# Fitting a minibinder to an Rrf2 family regulator

A protein surface that mixes oily and charged groups poses two problems at once. A binder has to cover the nonpolar side chains closely, while leaving each polar group either a partner or access to water. The site considered here, on a bacterial transcriptional regulator of the BadM/Rrf2 family, set aromatic rings and aliphatic side chains among lysines and glutamates.

Target sequence: MKISQKGLYALQAMMMLARHHQEGPIKIREIAVEEVLPEKFLEIILIELKNARLVESTRGARGGYRLRRLPSDIHLSEVIRVIDGPLAPFGDAEHLRELISRDASHRALYKVFLAVRNSASRILESTTLADIANLELPDSKKQSKKQKSDAVSAFPGAAPVPDRIEIPGLARARS

The binder had 68 residues, with two helices joined by a loop.

Starting sequence: GIPELEARLRELKAEFDARDAAISRYKARVGDDMSGREYRTYVRMLDQFADVFTQIQQVQRELAAARQ

Predicted structure:
Amino acid sequence: MKISQKGLYALQAMMMLARHHQEGPIKIREIAVEEVLPEKFLEIILIELKNARLVESTRGARGGYRLRRLPSDIHLSEVIRVIDGPLAPFGDAEHLRELISRDASHRALYKVFLAVRNSASRILESTTLADIANLELPDSKKQSKKQKSDAVSAFPGAAPVPDRIEIPGLARARS
Amino acid sequence: GIPELEARLRELKAEFDARDAAISRYKARVGDDMSGREYRTYVRMLDQFADVFTQIQQVQRELAAARQ
């Protein structure tokens, strides 16, 4: 499974809007500066999010963009689905179930793939923008130092999974 | 290699600038109250711009890896 670059930036923009939800609409230029993105690139992302009714826009001097629902009501999977479509790291679940039924020689492998797919979906479907915002409480001294480093940071899509995955109907691997 | 990636990056940055300017000129010409056809054209131009930006970032990642 891979979240696209565009999908990642959409999540970043949504997180900024979530952190500032109580402060009213945020101008696109402000989002672009904070997330270090070209304004026109951000505009296409915001158009898609608005069409999906995840954000709203207001015109005028005090206008901008804001979330249409509380950060606690918007899940990561909703945002990813708008930009990248259905989350299907090994194909859809129906295809994996079909492989499991038709290929007895590799059934255990496909069951592992299905379990990984389902776990990823469950995490993204149960994690809200508010959950992430609460984990990223700002530390002013750390923020200024970290932003100066142009180092390649760990990509959020590499989130840890359990070391062992319990597969229904299959004895645990001895590995 | 690195020289080829650097040349590609220069080409992409030139295209980025050209598309950025074209979008700005189009919006200035048609205004904020776009017809349906004008809006679809505008969105198509933005989408093409986004593709170029994504390619720039990919090449920049490849250069960073190659220079490691």

However plausible they seem, all the structures and binding effects below were computed rather than measured.

## 1. A50V

Binder Ala50, in helix 2, became a branched valine. Its original contacts were unknown, because the starting design could not be placed reliably on the target. Compared with that design, A50V produced looser predicted binding.

The variant also lacked a dependable pose, so contacts could not explain the loss. Alanine stayed.

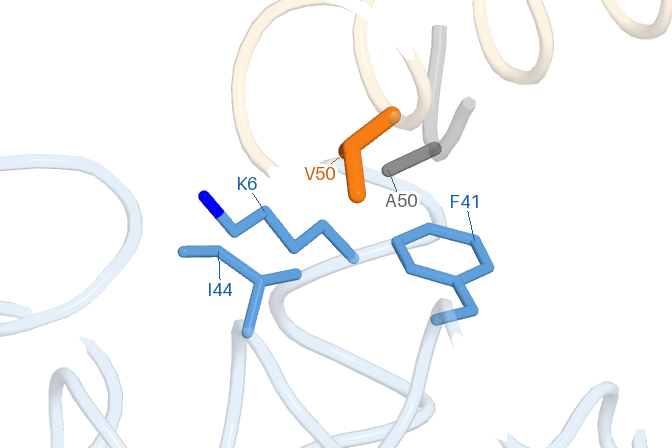
A50V is shown near target Lys6, Phe41 and Ile44, with the old side chain gray, the new one orange and target residues blue. Dashes in these pictures mark polar contacts in a single prediction; some don't hold up in repeat predictions, and the text doesn't count them.

## 2. Q57E

Binder Gln57, in helix 2 and likewise without assignable contacts, became glutamate. Predicted affinity following Q57E turned out far higher.

A well-defined complex emerged, in which Glu57 lay against target Tyr9 and hydrogen-bonded to it. Glutamine and glutamate are nearly the same size, so the gain probably came from the charged carboxylate, a strong acceptor for a tyrosine hydroxyl. This variant became the best design so far.

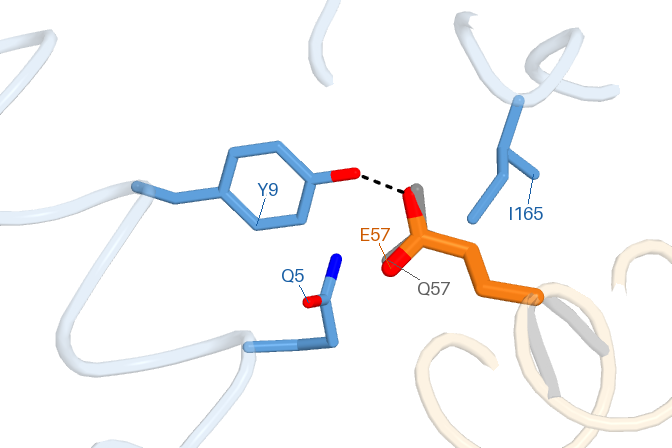
Q57E is shown with target Gln5, Tyr9 and Ile165.

## 3. E57D

Binder Glu57, the partner of target Tyr9, was shortened by one methylene to aspartate. The resulting variant was predicted to bind more tightly than the best design so far.

Asp57 kept both the hydrogen bond and the packing with Tyr9, while the binder shifted on the target. A shorter side chain may have presented the same carboxylate with less flexibility to lose, though the shift could also have contributed. Asp57 was carried forward.

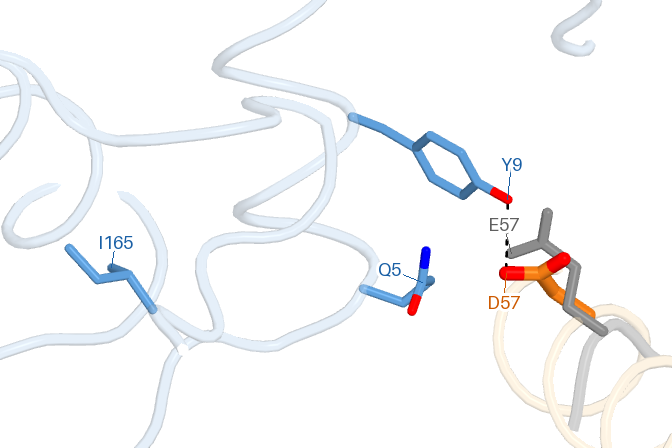
E57D is shown with target Gln5, Tyr9 and Ile165.

## 4. I23Q

Binder Ile23, in helix 1, rested against target Lys40 and was changed to glutamine. The predicted outcome for engagement of the target was a large loss.

The binder no longer had a convincing placement. Lysine carries its charge at the end of a hydrocarbon stalk, and a polar amide probably covered that stalk less well. Isoleucine was retained.

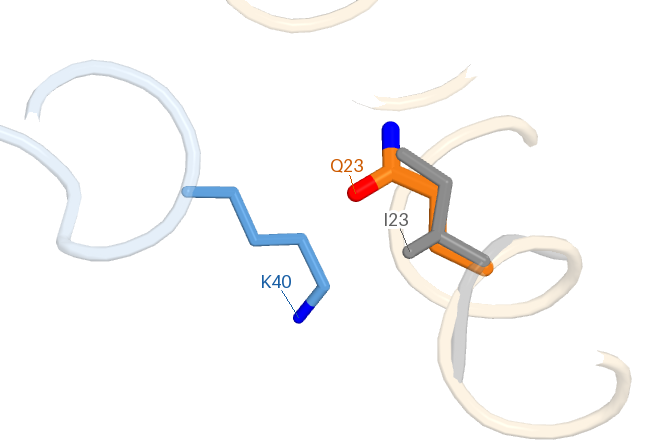
I23Q is shown beside target Lys40.

## 5. L46Y

Binder Leu46, in helix 2, sat among target Lys40, Glu43 and Ile44 and was replaced by tyrosine. Compared with the best design so far, L46Y produced far looser predicted binding.

No reliable pose remained. A long, rigid phenol may have been unable to fit the space that leucine occupied, and the mutation was dropped.

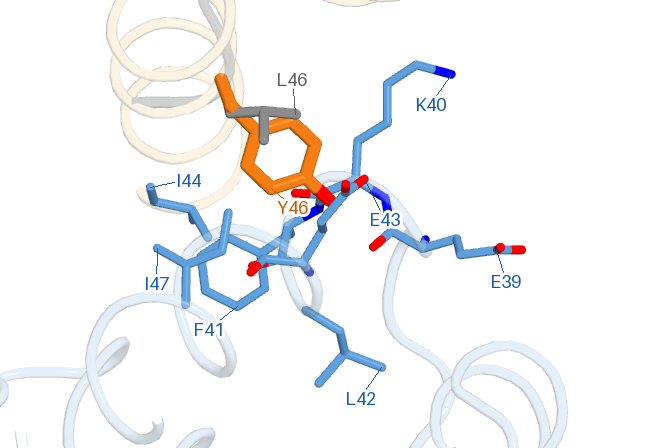
L46Y is shown among target residues including Lys40, Glu43 and Ile44.

## 6. F49R

Arginine replaced binder Phe49, whose ring reached from helix 2 to target Pro38, Lys40 and Phe41. Computed affinity following F49R turned out far lower.

The arrangement of the complex became uncertain. The mutation removed a nonpolar ring and put a positive charge near a target lysine, and either change could have hurt. Phe49 stayed.

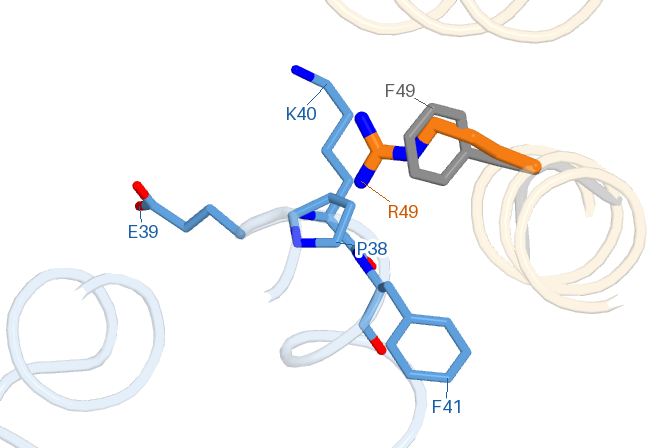
F49R is shown with target Pro38, Glu39, Lys40 and Phe41.

## 7. F16E

Binder Phe16, in helix 1, lay against target Pro38 and became glutamate. The resulting variant was modelled as a much looser binder than the best design so far.

New contacts could not be assigned with confidence. Proline rings pack well on aromatic faces, and a carboxylate that prefers water was probably a poor substitute. Phe16 was kept.

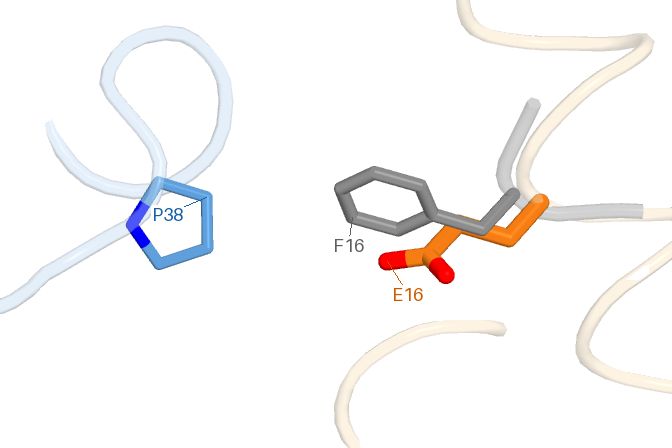
F16E is shown beside target Pro38.

## 8. L46N

Binder Leu46, in contact with target Lys40, Glu43 and Ile44, was this time changed to the smaller, polar asparagine. The computed outcome for engagement was a large loss.

The variant found no dependable pose. Since both tyrosine and asparagine had fared poorly, the position appeared to favor nonpolar character together with a moderate size. Leucine remained.

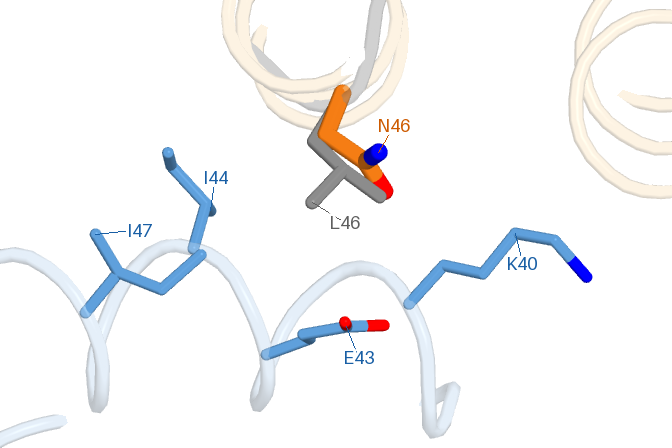
L46N is shown with target Lys40, Glu43, Ile44 and Ile47.

## 9. D57S

Serine replaced binder Asp57, which touched and hydrogen-bonded to target Tyr9. Relative to the best design so far, D57S produced far looser modelled binding.

The binder's placement became unclear. Serine can form hydrogen bonds, but it is short and neutral. Together with the result for glutamine, this suggested that a carboxylate mattered more than polarity alone. Asp57 stayed.

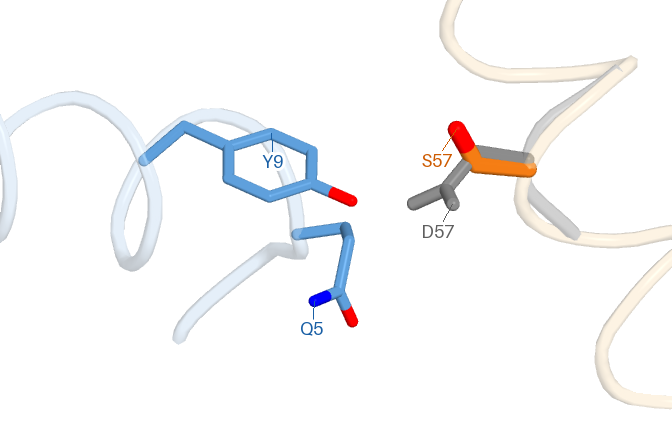
D57S is shown with target Gln5 and Tyr9.

## 10. I23L

Binder Ile23, packed against target Lys40, was exchanged for its isomer leucine. Predicted affinity following I23L turned out far lower.

No trustworthy complex resulted. Leucine is about as hydrophobic as isoleucine, so polarity could not explain both losses at this position. Leucine and glutamine both lack a branch at the beta carbon, which pointed to shape as a likely requirement. Ile23 was kept.

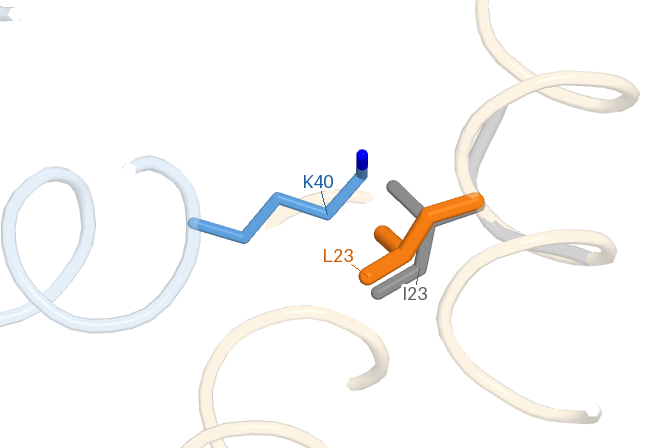
I23L is shown beside target Lys40.

## 11. F53L

Binder Phe53, in helix 2, touched target Tyr9, Leu37, Pro38 and Phe41 and became leucine. This variant was predicted to bind much more loosely than the best design so far.

Its position on the target was unresolved. Although still nonpolar, leucine probably lacked the reach and flat face needed to span this cluster. Phenylalanine remained.

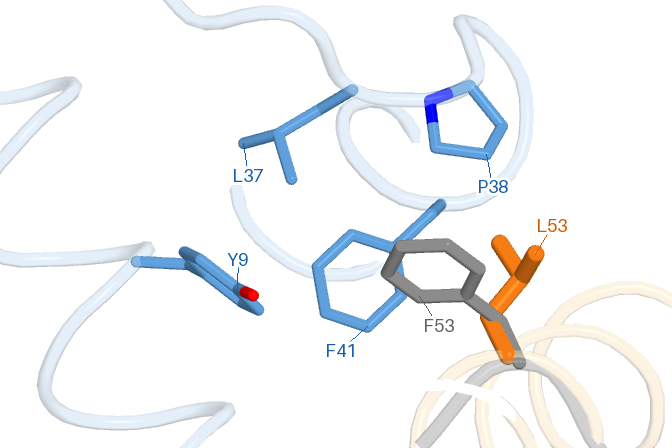
F53L is shown with target Tyr9, Leu37, Pro38 and Phe41.

## 12. A50I

Binder Ala50, whose methyl group now lay against target Phe41, was enlarged to isoleucine. The predicted outcome for engagement was a large loss.

The variant could not be placed reliably. As valine had also done worse in the starting design, there was probably too little room here for a branched side chain. Ala50 stayed.

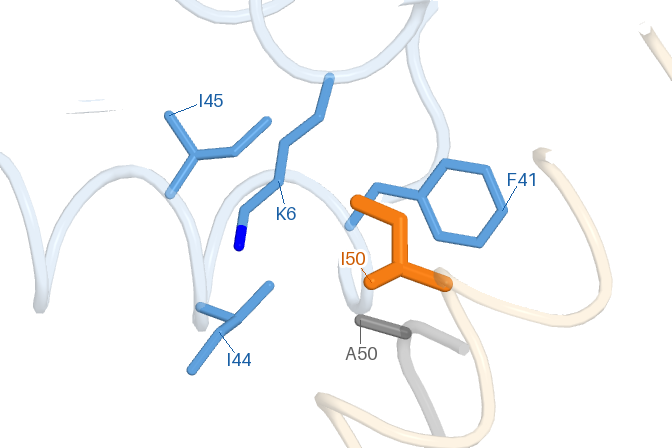
A50I is shown with target Lys6, Phe41, Ile44 and Ile45.

## 13. T54L

Binder Thr54, in helix 2, only grazed target Phe41 and was replaced by leucine. Compared with the best design so far, T54L produced tighter predicted binding.

Leu54 nestled against target Gln5, Lys6, Tyr9 and Phe41. The longer nonpolar side chain apparently filled space that threonine had left open, and leucine's greater preference for helices may also have helped. The mutation was carried forward.

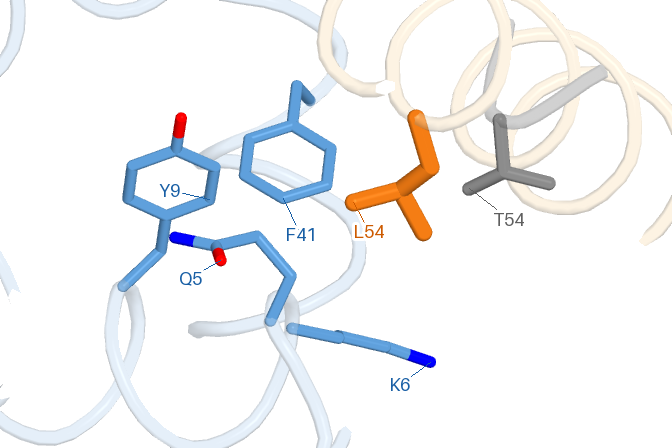
T54L is shown with target Gln5, Lys6, Tyr9 and Phe41.

## 14. R61T

Binder Arg61, in helix 2, hydrogen-bonded to target Gln5 and became threonine. Computed affinity following R61T turned out essentially unchanged.

The binder shifted, and Thr61 met target Ala158 instead. Either the new packing offset the lost hydrogen bond, or that bond may have contributed little. With no clear gain, Arg61 was retained.

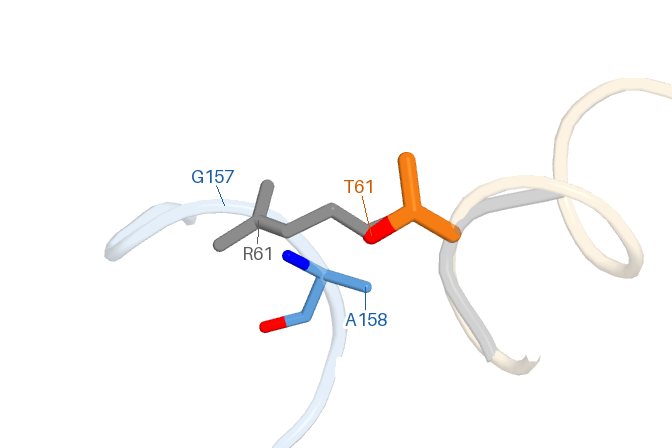
R61T is shown with target Gly157 and Ala158.

## 15. Y42M

Methionine replaced binder Tyr42, a helix 2 residue that lay against target Glu43 and hydrogen-bonded to it. The variant was predicted to bind about as tightly as the best design so far.

Met42 made only glancing contact with Glu43, but the pose moved and binder Lys27 gained a salt bridge to that glutamate. One polar partner may thus have stood in for another. Tyr42 stayed.

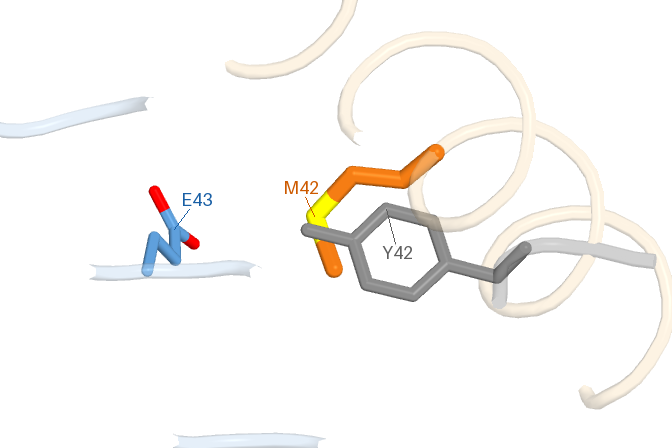
Y42M is shown beside target Glu43.

## 16. D32Y

Binder Asp32, in the loop, formed a salt bridge with target Arg59 and was changed to tyrosine. The predicted outcome for engagement was no appreciable change.

Tyr32 had no consistent contact with the target. The salt bridge was probably worth little, as is common when water competes for both charges. Asp32 was kept.

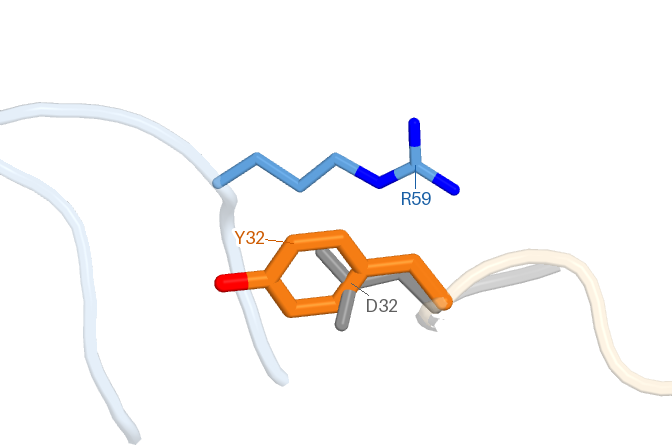
D32Y is shown beside target Arg59.

## What this target wanted from a binder

The best design overall was variant 13. It differed from the start by T54L and Q57D, the latter reached through glutamate, and its predicted binding was far stronger.

Final sequence: GIPELEARLRELKAEFDARDAAISRYKARVGDDMSGREYRTYVRMLDQFADVFLQIDQVQRELAAARQ

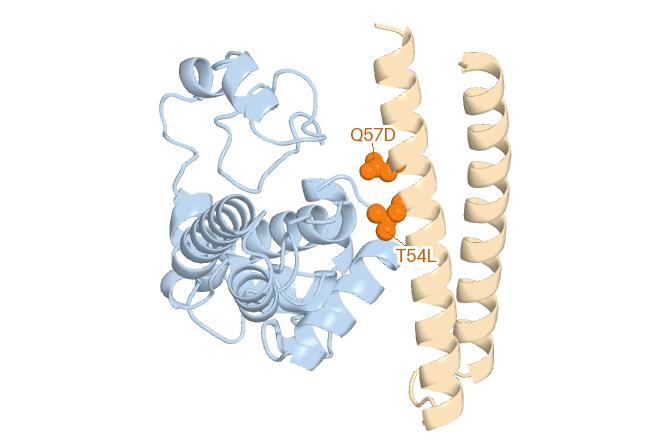
The final complex is shown with the target pale blue, the binder pale orange and the changed side chains, Leu54 and Asp57, as orange spheres.

The predictions favored a closely fitted nonpolar face. On the binder, this meant aromatic rings at Phe16, Phe49 and Phe53 around target Pro38, with Ile23 and Leu46 against target Lys40. Beside target Phe41, they favored a small alanine at binder position 50 and a larger leucine one helical turn away at 54. The clearest polar preference was a carboxylate at binder position 57, ideally aspartate, facing target Tyr9. Binder positions 32, 42 and 61 each tolerated the one replacement tried, despite losing a polar contact.

The changes to avoid, according to these predictions, were polar or charged groups in the nonpolar face, a neutral residue at 57, and extra bulk at 46 or 50. Even conservative exchanges to leucine at 23 and 53 were costly, so side chains appeared to need a matching shape as well as matching chemistry.